The target is a Leptospira protein of the PF09969 family, possibly just one domain of it. The binder, a nanobody, sits across a site formed by helices, strands and loops.

Target sequence: MGKKIWTLREAKEVLPTIIEITSEYYEKCSVLAKELRASIYPENVMETKEAEIADLVQSWSGQMLALGLDVKGLWLVDFDHGKGYYCWTWGEDDVMYEHGYNDGFRSRKLIEKPSEDSDDGNQ

Starting nanobody: QVQLQESGGGLVQAGGSLRLSCAASGSLNSFKSVGWYRQAPGKQREFVAISFGESPDYAGSVKGRFTISRDNAKNTVYLQMNSLEPEDTAVYYCNVDSILGDYWGQGTQVTVSA

Structure prediction before any mutation:
């Protein structure tokens, strides 16, 4: 199956699903991270808890990949729109940013003329 | 929990190449973010390269010249620097960012002579 190419409208339509899934994993990882920061564990216990976090992140990444997204960071996904990527990370309520294929999250820019009705991210 | 040690810096002529290495004391897996930053004299530390999952990202000033890679079996991160310019002169820092914390090495000096 070929790689999915997204319109802005499609990205915005799937975003609630992405947010719901990511929220679940974010919360589970945050609980484990707080446990590790709050306590001094023996090294083998710390390694086990870190492995649990790694497993959760891998599961989250797998679900994002199954939706046709590129995973570029924690908790960060890209939507390939054929000329570059729309970009979303946890904490953002909408698909508002994009960057080129040879750029990344740190080089992302606001979509010049955001439109909820646009099929291709150009209005 | 993670200790980082950079190596591979030094003096090189413009147009030359260097390969920086960063040895980590803990396991590097594809879900920890690893990266390189640099700081020139009198300037703030700036982003150079980052790797998470399958896709690296680079600062615009180094794209096409620098390549980040990692060898998880050796717990080592690399920065291949080609076509070096005097403006690349800086202390280069390795960084590992995870849910548990943000870890930095001590830095390695890279000096590019005209």
């Amino acid at each position: 199956m070929g790689k999915k190419i997204w319109t802005l409208r499609e990205a915005k339509e799937v975003l609630p699903t992405i947010i719901e899934i990511t929220s679940e994993y974010y919360e589970k990882c945050s609980v484990l991270a707080k446990e590790l920061r709050a306590s001094i564990y023996p090294e083998n216990v710390m390694e086990t808890k870190e492995a649990e976090i790694a497993d959760l992140v891998q599961s989250w990444s797998g679900q994002m990949l199954a939706l046709g997204l590129d995973v570029k960071g924690l908790w960060l996904v890209d939507f390939d729109h054929g000329k570059g990527y729309y970009c979303w990370t946890w904490g953002e309520d909408d698909v508002m940013y994009e960057h080129g294929y040879n750029d990344g999250f740190r080089s992302r820019k606001l979509i010049e003329k955001p439109s909820e009705d646009s099929d291709d991210g150009n209005q | 929990q993670v200790q980082l040690q950079e190596s591979g810096g030094g003096l090189v002529q413009a147009g030359g190449s260097l390969r920086l290495s960063c040895a980590a004391s803990g396991s590097l897996n594809s879900f920890k973010s690893v990266g390189w930053y640099r700081q020139a004299p009198g300037k703030q530390r700036e982003f150079v390269a980052i790797s998470f999952g399958e896709s690296p990202d680079y600062a615009g000033s180094v794209k096409g010249r620098f390549t980040i890679s990692r060898d998880n079996a050796k717990n080592t991160v690399y920065l291949q620097m080609n076509s070096l310019e005097p403006e690349d002169t800086a202390v280069y820092y390795c960084n590992v960012d995870s849910i548990l914390g943000d870890y930095w090495g001590q830095g390695t000096q890279v000096t590019v002579s005209a």

Residues are numbered sequentially along each chain, not by an antibody scheme. All structures and binding outcomes here are computed, and none has been measured. Each variant is built on the current lead, initially the starting nanobody, and compared with it.

Is I99S/L100M predicted to help or harm binding? In the binder's CDR3, Ile99 rests against target Cys29 and Leu74, and Leu100 against target Ala33, Leu36 and Glu50.

Result: Predicted to harm. The variant has no reliable pose. Small, polar serine may leave a greasy patch uncovered, though methionine could share the blame.

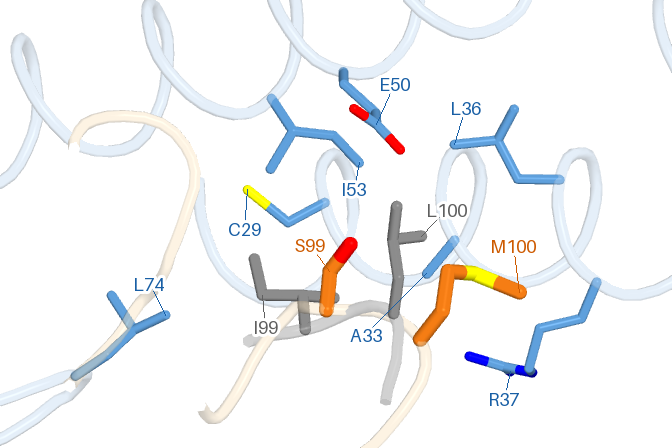
I99S/L100M near target Cys29, Leu36 and Leu74, with old side chains gray, new ones orange and target residues blue. These views use one predicted model apiece and draw its polar contacts as dashes; a bond that most other predictions lack is treated as absent in the text.

Is F31I/F52Y expected to keep, gain or lose binding? Phe31 in CDR1 touches target Val57 and Gln58, while Phe52 in CDR2 lies on target Val71, Lys72 and Gly73.

Result: Likely to keep it, so the lead stays. The binder shifts, leaving Ile31 grazing target Leu74. Tyr52 meets target Leu76 and Phe105 and forms a backbone hydrogen bond with Gly73. Binder Asp57 gains hydrogen bonds while framework Tyr37 and Lys63 lose theirs, perhaps an even trade.

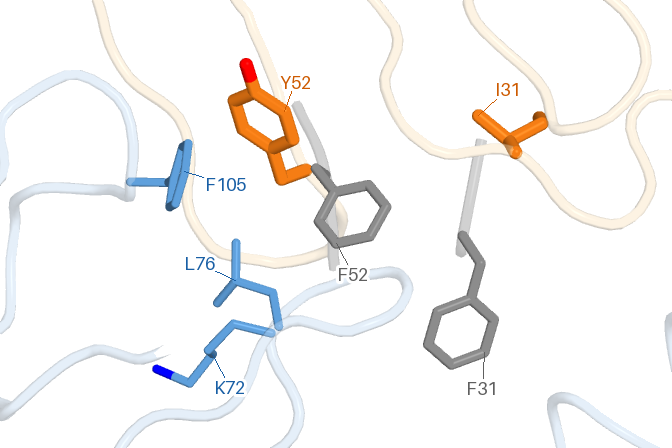
F31I/F52Y with target Lys72, Leu76 and Phe105.

Does S30I/F52Y damage predicted binding? Ser30 in CDR1 has no steady contact, and Phe52 covers target residues 71 to 73.

Result: It doesn't; predicted binding is about stable, and the lead stays. The pose is uncertain, so the verdict is tentative and contacts cannot explain it.

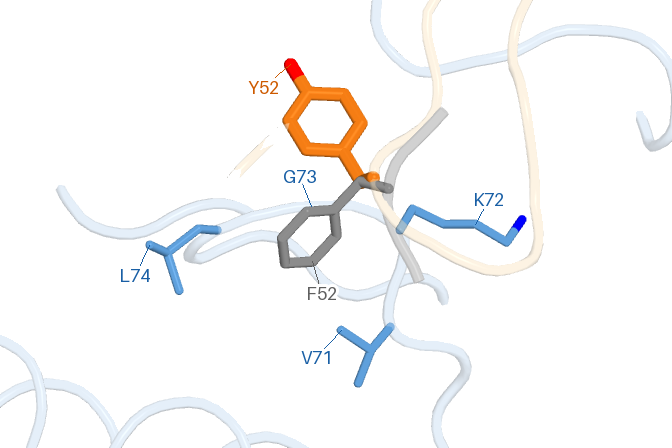
F52Y beside target Val71, Lys72 and Gly73.

Should F31L/D57L be considered a gain-of-binding variant? Phe31 leans on target Val57 and Gln58, and Asp57 in CDR2 hydrogen-bonds to the backbone of target Gly104 and Phe105.

Result: No, it is predicted to lose binding, and no dependable pose emerges. Leucine's side chain cannot make aspartate's hydrogen bonds, a plausible cost, although F31L may contribute.

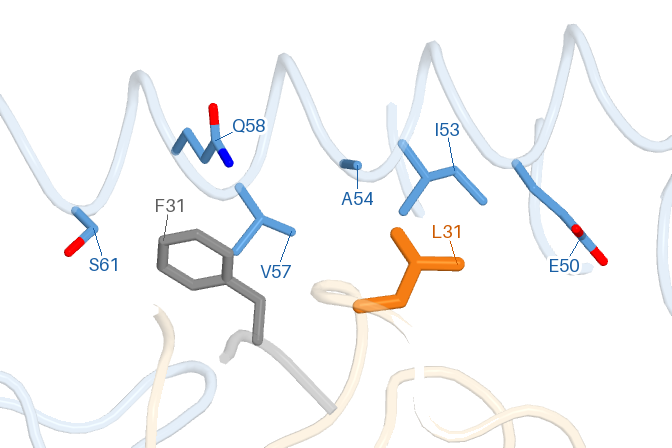
F31L near target Val57 and Gln58.

Would you keep F52T/S55E or drop it? Both positions are in CDR2, where Phe52 lies along target residues 71 to 73 and Ser55 touches target Lys72.

Result: Drop it; modelled binding suffers and the placement is unclear. Glutamate could in principle pair with lysine, but threonine may give up too much of the ring's flat surface.

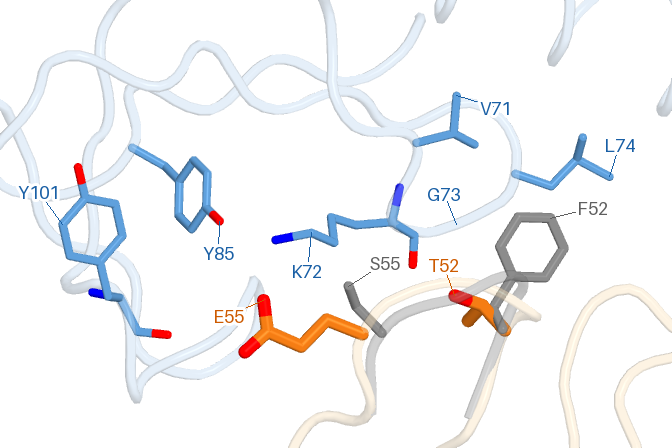
F52T/S55E around target Lys72 and Gly73.

Does F52Y/I99T help or harm in the model? Phe52 contacts target residues 71 to 73, and Ile99 covers target Cys29 and Leu74.

Result: It harms predicted binding, leaving no trustworthy pose. Since F52Y has appeared in neutral variants, suspicion falls on threonine, which like serine makes position 99 smaller and more polar.

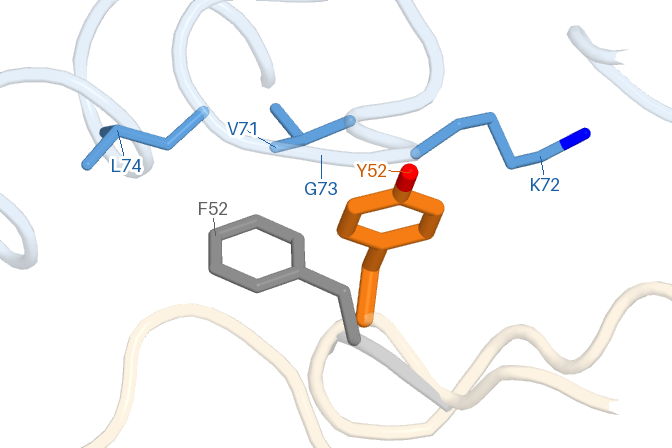
F52Y alongside target Val71 to Leu74.

Would F31Y/F52Y keep, gain or lose binding? It adds a hydroxyl to both Phe31, beside target Val57 and Gln58, and Phe52, beside target residues 71 to 73.

Result: Likely to lose binding, with the pose unresolved. F31I/F52Y was neutral, so tyrosine appears to suit position 31 less well than isoleucine, perhaps because of its bulk or polarity.

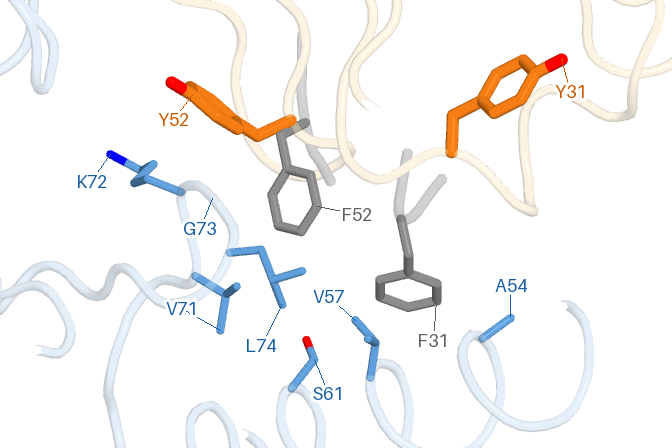
F31Y/F52Y near target Val57, Lys72 and Gly73.

Is S55Y/L100Q expected to damage binding? Ser55 touches target Lys72, and Leu100 sits against target Ala33, Leu36 and Glu50.

Result: It isn't; modelled binding holds steady, and the lead stays. In a shifted pose, Tyr55 spreads over target Lys72, Leu76, His99, Gly104 and Phe105, hydrogen-bonding to Asp78 and His99. Gln100 retains only target Leu36, and binder Phe31 and Tyr37 lose contacts, which may cancel the gains.

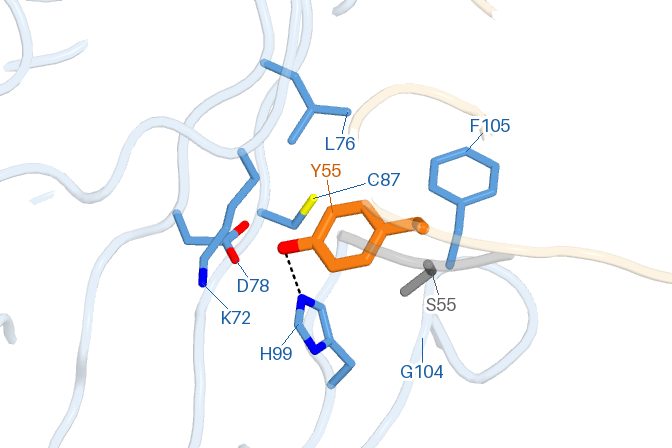
S55Y among target Leu76, Asp78, His99 and Phe105.

Does F52M/D57E count as a gain-of-binding variant? Phe52 rests on target residues 71 to 73, and Asp57 holds the backbone of target Gly104 and Phe105.

Result: No, binding is predicted to fall, and the pose is doubtful. Glutamate keeps the charge but may overreach the backbone, while flexible methionine may be a poor substitute for a ring.

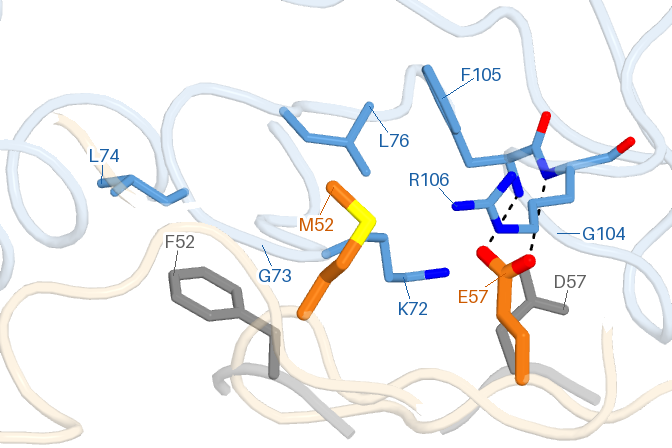
F52M/D57E with target Lys72, Gly104 and Phe105.

Is F31L/L100F one to keep or drop? Phe31 meets target Val57 and Gln58, while Leu100 meets target Ala33, Leu36 and Glu50.

Result: Drop it; predicted binding suffers, with no settled pose. Both changes remain hydrophobic, so shape may be the trouble, such as a ring crowding the helices.

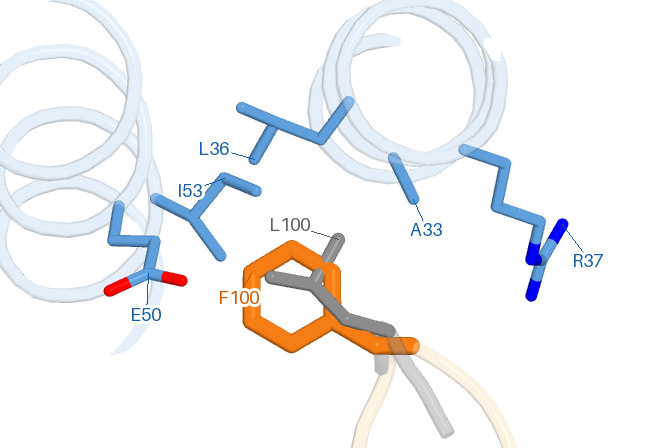
L100F beside target Ala33, Leu36 and Glu50.

Would S30I/E54G help or harm? Neither Ser30 in CDR1 nor Glu54 in CDR2 touches the target steadily.

Result: It is predicted to help greatly, and becomes the current lead. The binder shifts, and Ile30 settles on the hydrophobic target residues Ala54, Val57 and Leu74, while Gly54 brushes target Lys72. Binder Lys32 reaches target Leu74, and Phe52 moves onto target Leu76 and Phe105, although Phe31 and Tyr37 lose their earlier contacts. Burying isoleucine probably helps, but S30I/F52Y was neutral, so glycine's flexibility or the removal of glutamate may matter too.

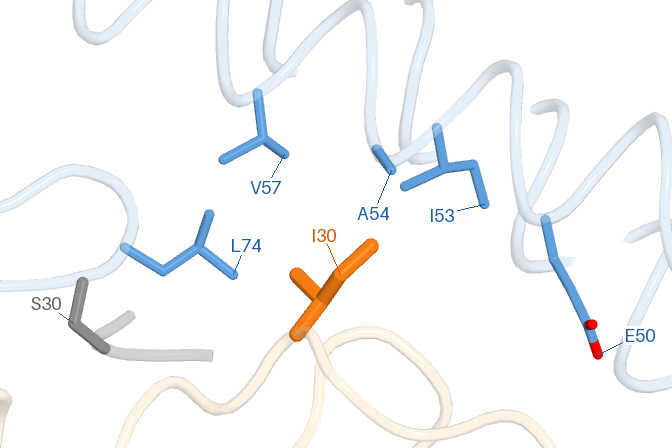
S30I with target Ala54, Val57 and Leu74.

On this lead, is F31I/F52Y expected to keep, gain or lose binding? Phe31 now only skims target Leu74, and Phe52 lies against target Leu76 and Phe105.

Result: Likely to gain binding, and it becomes the current lead. Ile31 has no steady contact and Tyr52 keeps the same partners, so their contacts don't explain the gain. Elsewhere, binder Asp57 nestles against target Ser107, and Ile99's backbone hydrogen-bonds to target Arg37. This pair was neutral earlier, so its value seems to depend on the background.

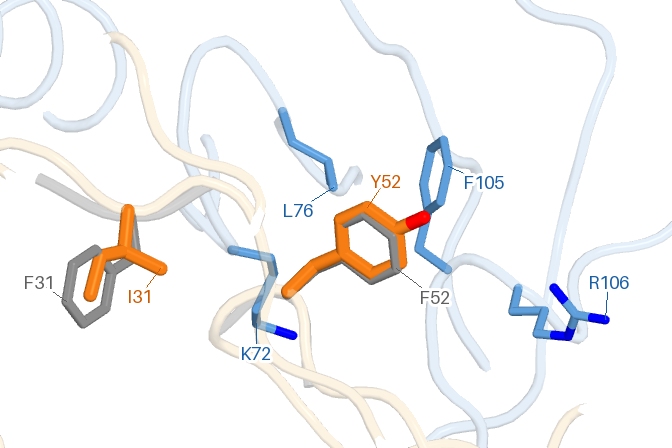
F31I/F52Y near target Leu76, Phe105 and Arg106.

Does D57S/L100F damage modelled binding? Asp57 hydrogen-bonds along the target backbone from Gly104 to Ser107 and to the Ser107 side chain. Leu100 touches target Ala33 and Leu36.

Result: It does; predicted binding suffers badly and no convincing pose remains. Serine is probably too short to replace the carboxylate's network, though L100F has also appeared in a weaker variant.

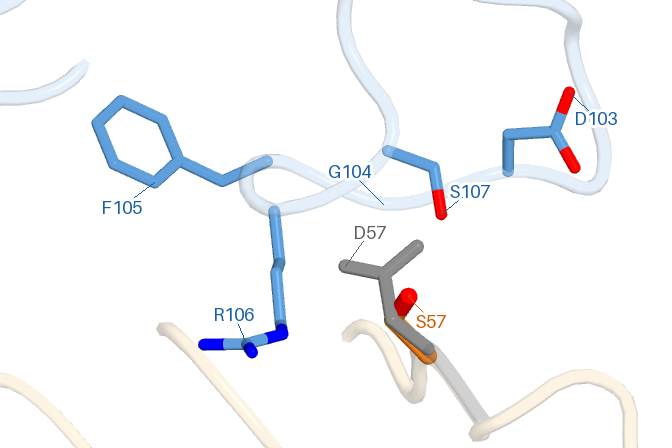
D57S beside the target loop from Asp103 to Ser107.

Should Y52F/G53L be considered a gain-of-binding variant? Tyr52 rests on target Leu76 and Phe105, and its CDR2 neighbor Gly53 lightly touches target Lys72.

Result: No, it has a large predicted loss. The binder docks differently, with Phe52 against target Val57, Ser61 and residues 71 to 74, and Leu53 on target Val57. Replacing glycine may crowd or stiffen the loop, though the lost hydroxyl could contribute.

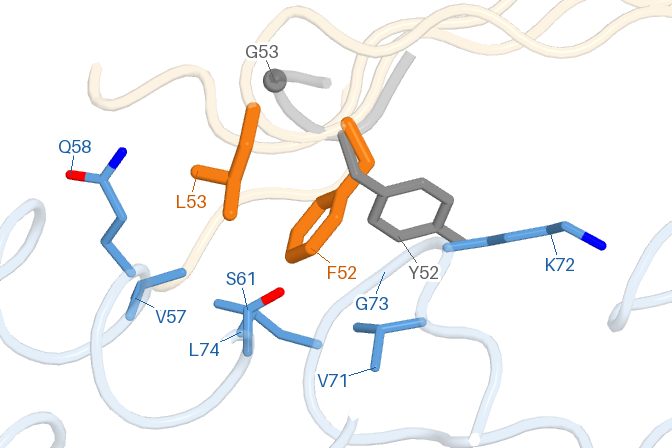
Y52F/G53L with target Val57, Ser61 and Lys72.

Would you keep I30R/Y52F or drop it? Ile30 covers target Ala54, Val57 and Leu74, and Tyr52 contacts target Leu76 and Phe105.

Result: Drop it; computed binding suffers. Arg30 retains only target Val57. Phe52 keeps both partners and, like binder Ser55, gains a backbone hydrogen bond, but binder Gly54, Ser55 and Asp57 each lose a hydrogen bond. A charged side chain probably suits the hydrophobic patch poorly, although neither change is tested alone.

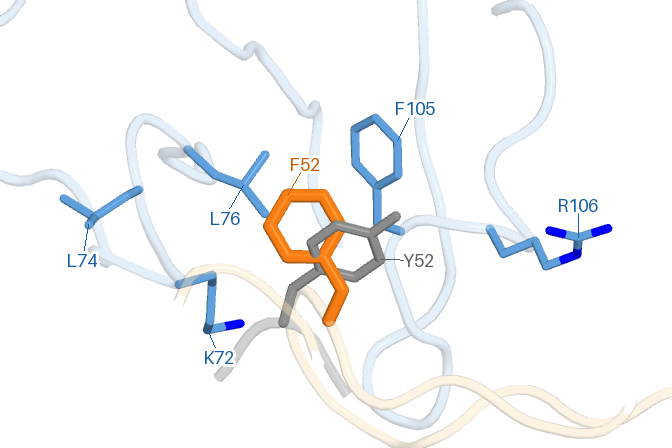
Y52F near target Leu76 and Phe105.

Is S27N/N29V predicted to help or harm? In CDR1, Ser27 just reaches target Glu50, and Asn29 grazes target Glu50 and Ile53.

Result: Predicted to help, and it becomes the current lead. Asn27 hydrogen-bonds to target Glu50, and Val29 fits against target Glu50 and Ile53. Offering an amide to the acid and a hydrophobic branch to isoleucine plausibly firms up two loose contacts.

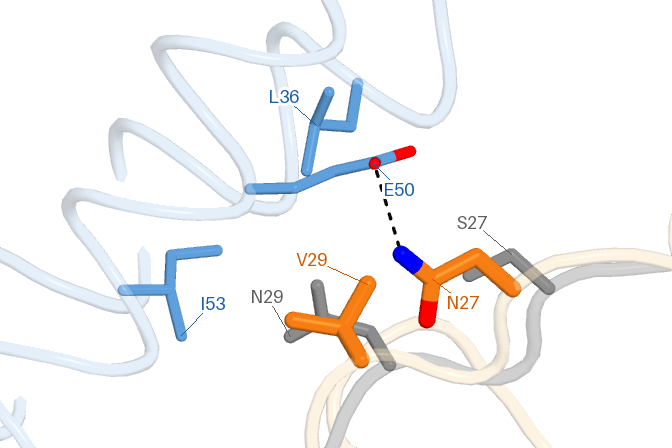
S27N/N29V with target Glu50 and Ile53.

The best design overall carries S27N/N29V/S30I/F31I/F52Y/E54G. It is predicted to bind far better than the start, with a confidently modelled interface.

Final nanobody: QVQLQESGGGLVQAGGSLRLSCAASGNLVIIKSVGWYRQAPGKQREFVAISYGGSPDYAGSVKGRFTISRDNAKNTVYLQMNSLEPEDTAVYYCNVDSILGDYWGQGTQVTVSA

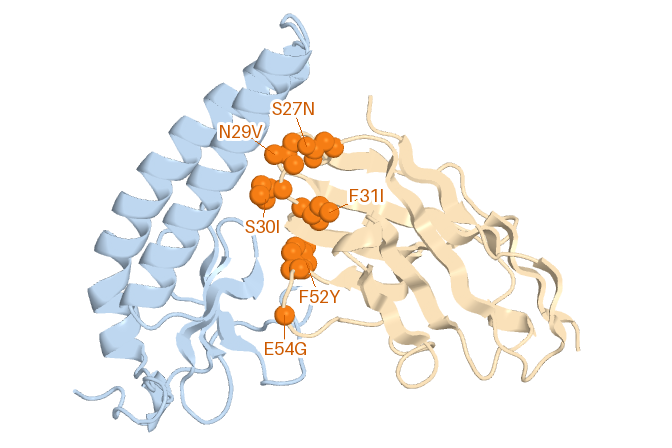
The final complex, with the target pale blue, the binder pale orange and the changed side chains as orange spheres.

What does this target want from a binder? Since changes came in pairs, individual roles are inferred. Along the helices, the predictions favor branched hydrophobic side chains: Val29 against target Ile53, Ile30 on target Val57 and Leu74, Ile99 on target Cys29 and Leu74, and Leu100 on target Ala33 and Leu36. Asn27 adds a hydrogen bond to target Glu50.

In CDR2, they favor an aromatic ring at 52, tyrosine in the best design, over target Leu76 and Phe105, followed by glycines at 53 and 54. Asp57 holds the target loop from Gly104 to Ser107, supported by Ser55 bonding to the backbone of target Tyr101 and by binder Phe47 and Ile50 against target Arg106.

The predictions argue against replacing Asp57, even with glutamate, and against small polar residues at 99. Variants with arginine at 30, leucine or tyrosine at 31, threonine or methionine at 52, leucine at 53, or methionine or phenylalanine at 100 also show weaker predicted binding.